# Fitting an antibody to a winged helix-turn-helix domain

The surface this antibody covers is mostly helical, with oily leucines beside positively charged arginines and a loop at the helix's end. It belongs to a winged helix-turn-helix domain-containing protein from Pseudomonadota.

Target: MPTAEAVLKRAGKPLRVREIVERAVAAGNLESAGSTPENTLSALLQRNISRLGAASKFKKVGPGLYQLRGRD

Starting antibody Fv: VH: QVQLQESGPGLVKPSETLSLTCTVSGYSIGSSVAWGWIRQPPGKGLEWIGSISSDGSTNYNPSLKTRVTISVDTSKNQFSLKLSSVTAADTAVYYCARLSELESWRLGFYSLANDIWGQGTMVTVSS VL: QSALTQPPSASGSPGQSVTISCTGTSSDIGGDDFVSWYQQHPGKAPKLMIYEVSNRYSGVPDRFSGSKSGNTASLTVSGLQAEDEADYYCSSVLGTDYDVFGGGTKLTVL

Predicted structure:
């Protein structure tokens, strides 16, 4: 399971992209890169949701705010 | 093994509608992926037309959007392209392709890329 | 016209390295890491070689590598072989909504 998916599953609530990245780094599952991981993750999430629609595992619920679709 | 195969008329008259079908074998079209159409005029480069997810969500090239309809039929394991009001400029080889989730090694997330393509079918627009 | 600019041709001798550039804008290549590279032999469909700038697709030899700096992505083919002679297309994403392709580069192995 990709790290961002795992973070959102554990949280059980919507998170901002910055918080998804922070939790992933804190868990040791994502390196703190010299790049802009928040911008990169935001772009990956937006493209996934745009291209897959309701088939995406992710749902945007506000500006910069994401959750898993269909939580148990 | 996953295979995609384009089918439809090779000749279309100007002002009519180009209609193509992509048949998917070895893979369920209802999976969490998207399906795309790309074209290539003779001797020229690739042009993205659009994509559709298994649940009907679409994205279209803005330059073609008013003329393009992409549809999915999960019961037949097929997706289709209709391009209305064609001209000679629409003469091309038309490809269907699968847009798949691939691992992103940088962030442990999914990337999307066209990993499986059909063989292509030539469509000529001529009187 | 293509939204991404590639040189129309490139060439190298067997065993050498060739780099093909793909230049866009801050709205596509410069804005995200959705760069892919496709190889197309004459009469054949494109094949995915590289995705997300530098990730090799399954079965692609490690002599194919990708990189990006600013608004320019690059495909490098090292240890050139005769079968590498093909057309190469880059692609990116404008915003989140649609793919754009480069104009293509014909690679000739001398």
């Amino acid at each position: 399971m990709p790290t961002a998916e795992a973070v959102l599953k554990r949280a059980g609530k919507p998170l901002r992209v910055r918080e998804i990245v922070e939790r992933a780094v804190a868990a040791g599952n994502l390196e703190s890169a010299g790049s802009t991981p928040e911008n990169t993750l935001s772009a990956l999430l937006q493209r996934n949701i745009s291209r897959l629609g309701a088939a995406s595992k992710f749902k945007k619920v506000g500006p910069g705010l994401y959750q898993l679709r269909g939580r148990d | 093994q996953v295979q995609l195969q384009e089918s439809g008329p090779g000749l279309v008259k100007p002002s009519e509608t180009l209609s193509l079908t992509c048949t998917v074998s070895g893979y369920s079209i209802g999976s969490s992926v998207a399906w795309g159409w790309i074209r290539q005029p003779p001797g020229k480069g690739l042009e993205w037309i659009g994509s559709i997810s298994s649940d009907g969500s679409t994205n279209y090239n803005p330059s073609l959007k008013t003329r393009v309809t992409i549809s999915v039929d999960t019961s037949k394991n097929q997706f289709s392209l209709k391009l209305s009001s064609v001209t000679a400029a629409d003469t091309a080889v038309y490809y269907c392709a699968r847009l798949s989730e691939l691992e992103s090694w940088r962030l442990g997330f999914y990337s999307l890329a066209n990993d499986i393509w059909g063989q292509g079918t030539m469509v000529t627009v001529s009187s | 016209q293509s939204a991404l600019t590639q040189p129309p041709s490139a060439s190298g001798s067997p065993g050498q390295s060739v780099t093909i550039s793909c230049t866009g804008t801050s709205s596509d290549i410069g804005g995200d890491d959705f760069v892919s590279w496709y190889q197309q032999h004459p009469g054949k469909a494109p094949k995915l070689m590289i995705y997300e700038v530098s990730n090799r697709y399954s079965g692609v030899p490690d002599r194919f590598s990708g990189s990006k700096s600013g608004n320019t992505a690059s495909l490098t083919v090292s240890g050139l072989q005769a079968e590498d002679e093909a057309d190469y297309y880059c692609s990116s994403v404008l915003g989140t909504d649609y793919d754009v392709f480069g104009g293509g580069t014909k690679l000739t192995v001398l």

All structures here are computed, and every verdict on binding comes from prediction rather than measurement. Numbering runs sequentially along each chain. Residues marked heavy or light are the antibody's; all others are the target's.

## 1. Heavy D55S + heavy S57K

Problem: In CDR-H2, heavy Asp55 hydrogen-bonds to the Ala54 backbone, while heavy Ser57 grazes Gly53. What happens with serine and lysine here?

Solution: The pair is predicted to boost binding and becomes the running best. Heavy Ser55 bonds to the backbones of Leu52 and Ala54, and heavy Lys57 reaches that of Ser50. Both can donate hydrogen bonds, which probably suits the exposed carbonyls where the helix ends.

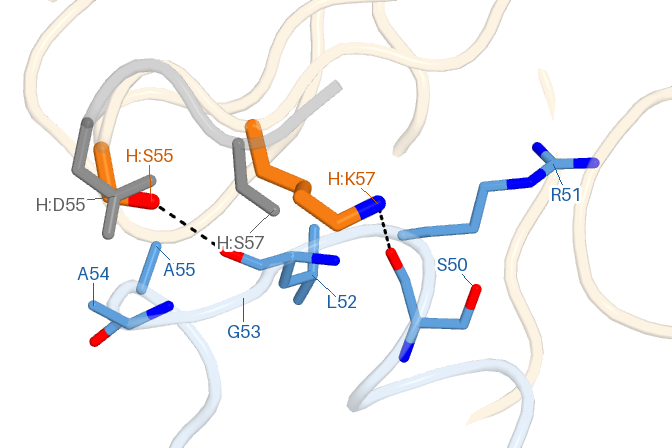
Heavy D55S + heavy S57K beside Ser50 to Ala55, with old side chains gray, new ones orange and target residues blue. Here and below, any dashes link polar atoms that lie close in one sampled model; the description keeps to bonds found in a majority of the models.

## 2. Heavy S32N

Problem: Heavy Ser32 in CDR-H1 only skims Leu52, Ala55 and the target's Lys57. How does asparagine compare?

Solution: It is predicted to be beneficial and is carried forward. Heavy Asn32 rests against the target's Lys57, and heavy Ser55 gains a bond to the Ala55 backbone. The longer polar side chain may bridge a small gap.

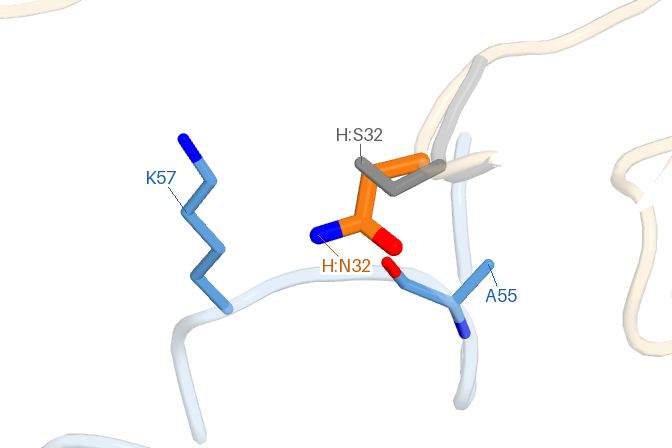
Heavy S32N near the target's Ala55 and Lys57.

## 3. Heavy G30S + light V93T

Problem: Heavy Gly30 has no lasting contact with the target, and light Val93 lies against Arg47. What do two hydroxyls change?

Solution: The predicted effect is neutral, so the running best stands. Heavy Ser30 also makes no lasting contact, while light Thr93 adds a hydrogen bond to Arg47. That bond may merely repay the cost of shedding water.

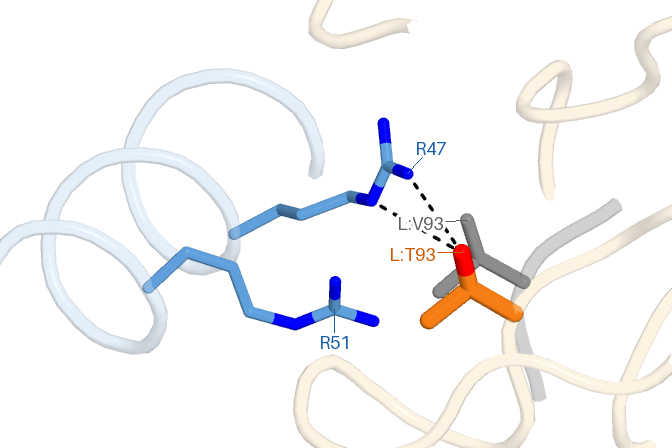
Light V93T with Arg47 and Arg51.

## 4. Light D32Y

Problem: Light Asp32 in CDR-L1 brushes Ala43. What does an aromatic ring do here?

Solution: Predicted binding is about the same, and the replacement is set aside. Light Tyr32 settles against Ala43, perhaps too small a patch to matter.

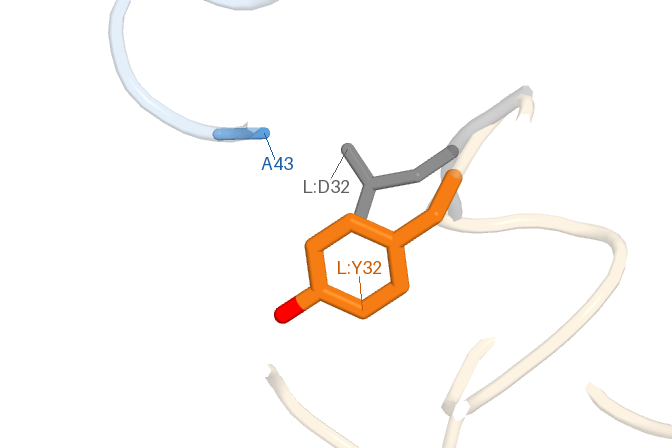
Light D32Y next to Ala43.

## 5. Heavy A34Y + heavy S104M

Problem: Heavy Ala34 sits at the fringe of Arg51 and Leu52, and heavy Ser104 at the fringe of Leu44. How do larger side chains fare?

Solution: They are predicted to diminish binding sharply and are dropped. The variant cannot be placed reliably on the target. Crowding is plausible, but neither replacement can be singled out.

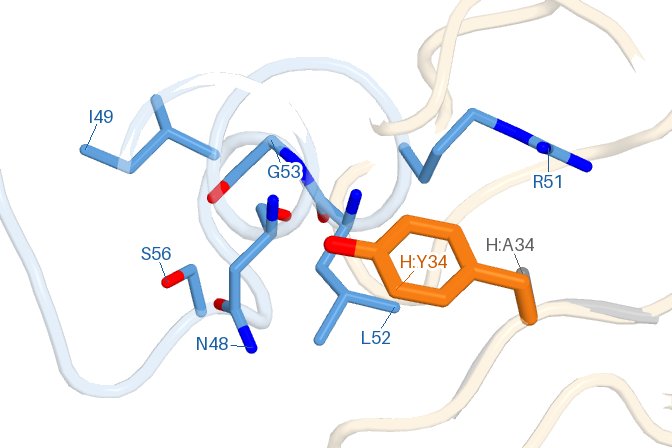
Heavy A34Y laid onto the earlier design's pose, near Asn48, Arg51 and Leu52.

## 6. Heavy N32T + heavy Y110F

Problem: Heavy Asn32 touches the target's Lys57. Heavy Tyr110 in CDR-H3 contacts Pro2 and Phe58 and hydrogen-bonds to Glu5 and that same lysine. What follows from threonine and phenylalanine?

Solution: This design is predicted to be deleterious and is not kept. Heavy Phe110 retains the ring contacts but, lacking a hydroxyl, loses both bonds. Heavy Thr32 hardly reaches the target. Either loss could contribute.

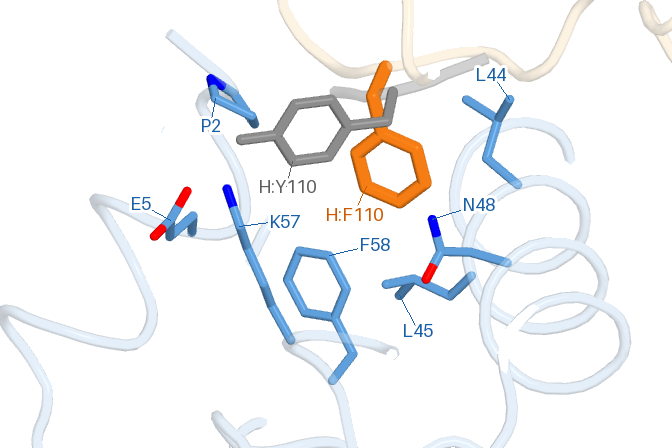
Heavy Y110F among Pro2, Glu5, Lys57 and Phe58 of the target.

## 7. Light N55D

Problem: Light Asn55 in CDR-L2 makes no persistent target contact. Does a negative charge here matter?

Solution: The replacement is predicted to boost binding and joins the running best. Light Asp55 still stays clear of the target, though heavy Glu103 now meets Pro2 and heavy Tyr110 leans on the target's Lys57. Long-range attraction to the basic surface is possible, but direct contacts do not explain the gain.

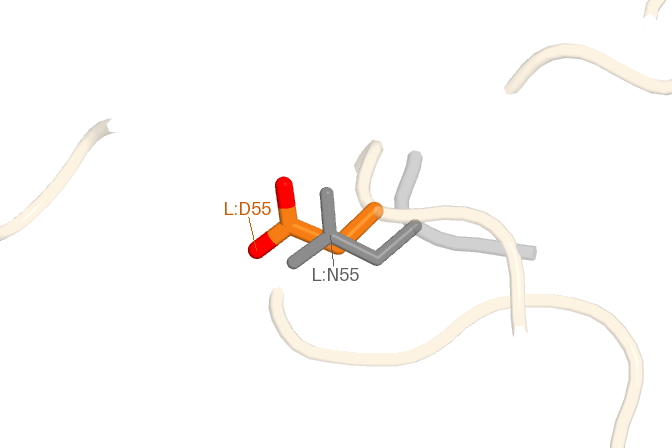
Light N55D, with no target residue close enough to draw.

## 8. Heavy S53G + heavy S111D

Problem: Heavy Ser53 touches Leu52 and hydrogen-bonds to its backbone, while heavy Ser111 grazes Leu44 and Arg47. What comes of glycine and aspartate?

Solution: Together they are predicted to be strongly deleterious, leaving the running best in place. Heavy Asp111 forms a salt bridge with Arg47, but heavy Gly53 loses Leu52, and light Thr96 lets go of Arg47 and Ser50. The bridge apparently cannot offset these losses, or may itself disturb its neighbors.

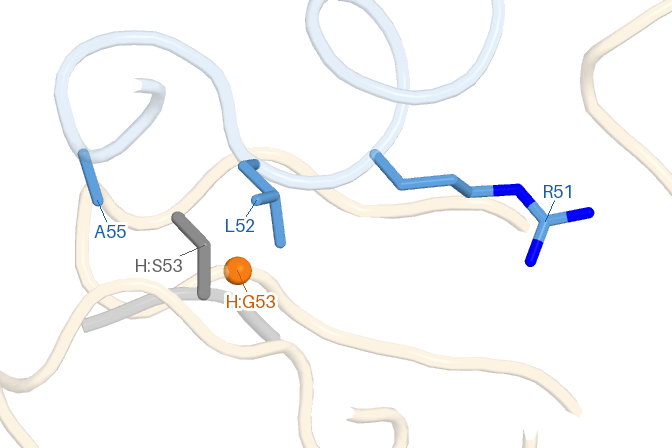
Heavy S53G beside Arg51, Leu52 and Ala55.

## 9. Light D32Y + light F34I

Problem: Light Asp32 now touches Ala43, and light Phe34 lies across Ala43, Leu44 and Arg47. How does tyrosine fare with isoleucine nearby?

Solution: The combination is predicted to be beneficial and becomes the running best. Light Tyr32 spreads over Asn39, Thr40 and Ala43, while light Ile34 keeps Ala43 and Leu44. Tyrosine alone was neutral in an earlier background, so the smaller neighbor may let it seat better, though isoleucine is never tested alone.

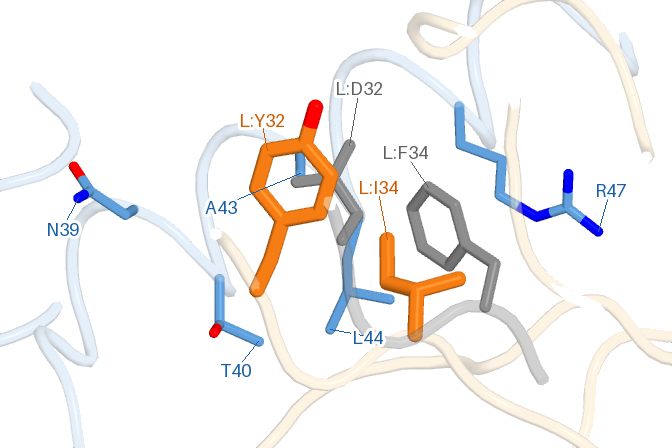
Light D32Y + light F34I along Asn39, Thr40, Ala43, Leu44 and Arg47.

## 10. Heavy G108S + heavy F109L

Problem: Heavy Gly108 shares a backbone hydrogen bond with Ala4, and heavy Phe109 nestles among Ala4, Leu41, Leu44, Leu45 and Phe58. How do serine and leucine compare?

Solution: They are predicted to diminish binding and are discarded. Heavy Ser108 keeps the bond and adds contact with Thr3, while heavy Leu109 loses Ala4. Leucine may underfill the pocket, or serine may strain a turn that suits glycine.

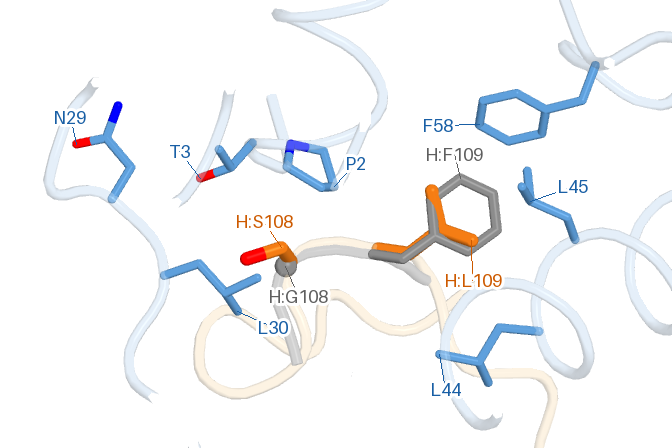
Heavy G108S + heavy F109L near Thr3, Leu44, Leu45 and Phe58.

## 11. Light Y32H + light D99K

Problem: Light Tyr32 covers Asn39, Thr40 and Ala43, and light Asp99 in CDR-L3 forms salt bridges with Arg47 and Arg51. What do histidine and lysine do?

Solution: The pair is predicted to be severely deleterious and is rejected. No trustworthy binding arrangement emerges. Putting lysine against two arginines is the likely cause, although histidine's share is unknown.

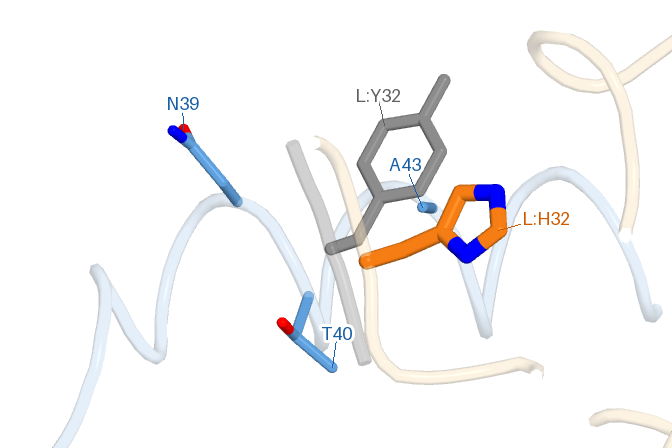
Light Y32H laid onto the earlier design's pose, by Asn39, Thr40 and Ala43.

## 12. Heavy K57R

Problem: Heavy Lys57 bonds to the Ser50 backbone and touches Ser50 and Gly53. Is arginine any different?

Solution: The swap is predicted to be neutral, so lysine stays. Heavy Arg57 preserves the backbone bond and the Gly53 contact, suggesting that either long donor serves.

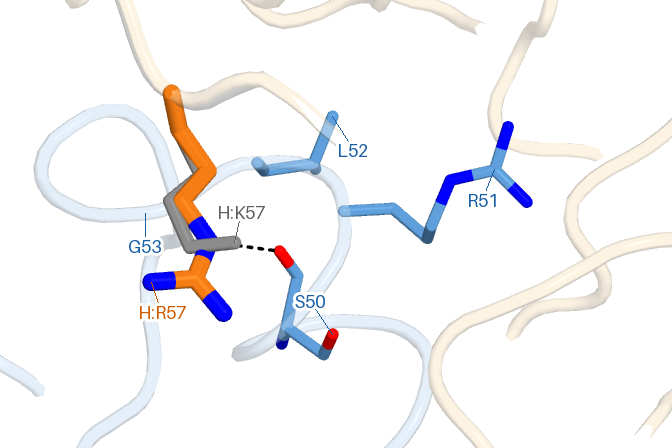
Heavy K57R alongside Ser50 to Gly53.

## 13. Heavy L112F

Problem: Heavy Leu112 lies against Arg47 and Arg51, its backbone bonded to Arg47. What does a bigger hydrophobe bring?

Solution: Phenylalanine is predicted to diminish binding and is not adopted. It adds contacts with Asn48 and Leu52, but heavy Trp48 and heavy Ser51 lose Arg51, and heavy Ser55 loses its bond to Ala54. The ring probably nudges a well-fitted region out of position.

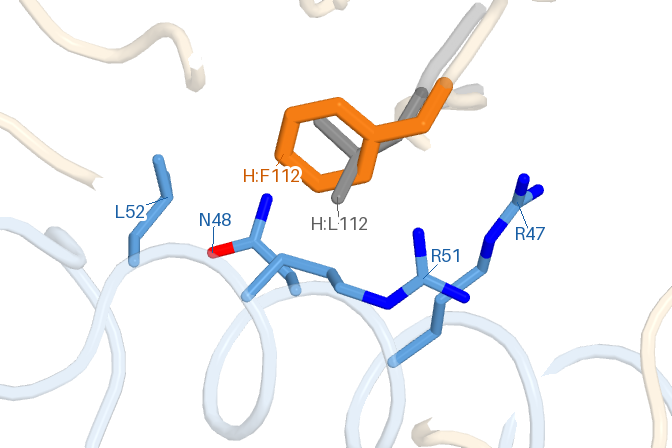
Heavy L112F among Arg47, Asn48, Arg51 and Leu52.

## 14. Heavy E101D + light D33N

Problem: Heavy Glu101 hydrogen-bonds to Asn48 and touches Leu52, while the backbone of light Asp33 bonds to Thr40. What do two conservative replacements change?

Solution: They are predicted to diminish binding greatly, and neither is kept. Heavy Asp101 holds Asn48 but falls short of Leu52, and light Asn33 touches Thr40 without the bond. Shorter reach and lost negative charge may both count, though the modest contact changes do not fully explain so large a drop.

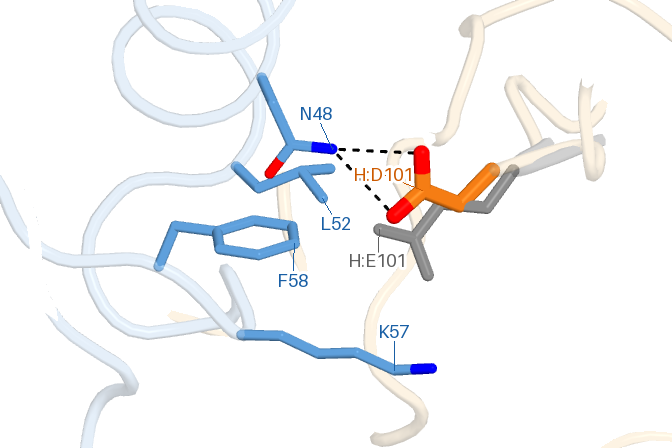
Heavy E101D near the target's Asn48, Leu52, Lys57 and Phe58.

## 15. Light Y32W

Problem: Light Tyr32 rests on Asn39, Thr40 and Ala43. How does a larger ring compare?

Solution: Tryptophan is predicted to be neutral, and tyrosine remains. Light Trp32 keeps Thr40 and Ala43 but not Asn39, so extra bulk seems to offer nothing here.

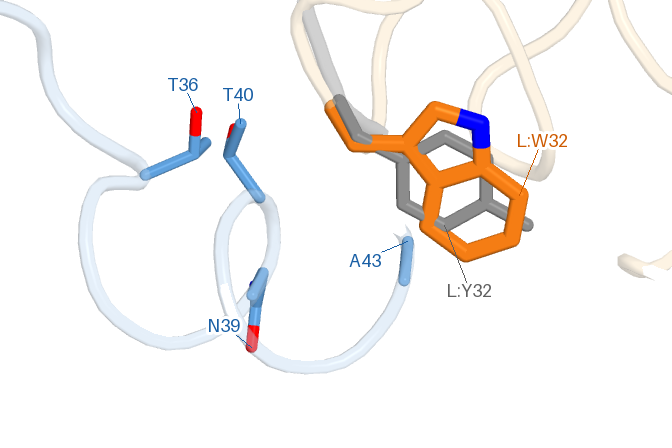
Light Y32W beside Asn39, Thr40 and Ala43.

## What this target wants

The overall best is design 9, which carries heavy S32N + heavy D55S + heavy S57K + light D32Y + light F34I + light N55D. Its interface is modelled with confidence, and it is predicted to bind far better than the start.

Final antibody: VH: QVQLQESGPGLVKPSETLSLTCTVSGYSIGSNVAWGWIRQPPGKGLEWIGSISSSGKTNYNPSLKTRVTISVDTSKNQFSLKLSSVTAADTAVYYCARLSELESWRLGFYSLANDIWGQGTMVTVSS VL: QSALTQPPSASGSPGQSVTISCTGTSSDIGGYDIVSWYQQHPGKAPKLMIYEVSDRYSGVPDRFSGSKSGNTASLTVSGLQAEDEADYYCSSVLGTDYDVFGGGTKLTVL

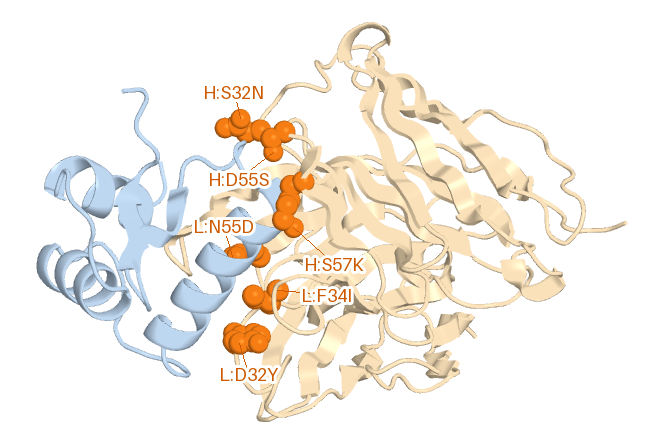
The final complex, with the target pale blue, the antibody pale orange and side chains that differ from the start as orange spheres.

The predictions favor an aromatic core in CDR-H3: heavy Phe109 in the leucine-lined pocket, and heavy Tyr110 with its hydroxyl available to Glu5 and the target's Lys57. Around Arg47 and Arg51, they favor acidic light Asp99 and leucine-sized heavy Leu112, with heavy Glu101 reaching Asn48 and Leu52.

The helix end and following loop suit hydrogen-bond donors: asparagine at heavy 32, serines at heavy 53 and 55, and lysine or arginine at heavy 57. Near Ala43, the preferred pairing is tyrosine or tryptophan at light 32 with isoleucine at light 34. Aspartate is favored at light 55 despite making no contact.

The predictions argue against phenylalanine at heavy 112. With less certainty, since these replacements come in pairs, they also discourage positive charge facing the arginines, added bulk at heavy 34 and 104, and trimming side chains that already reach the target.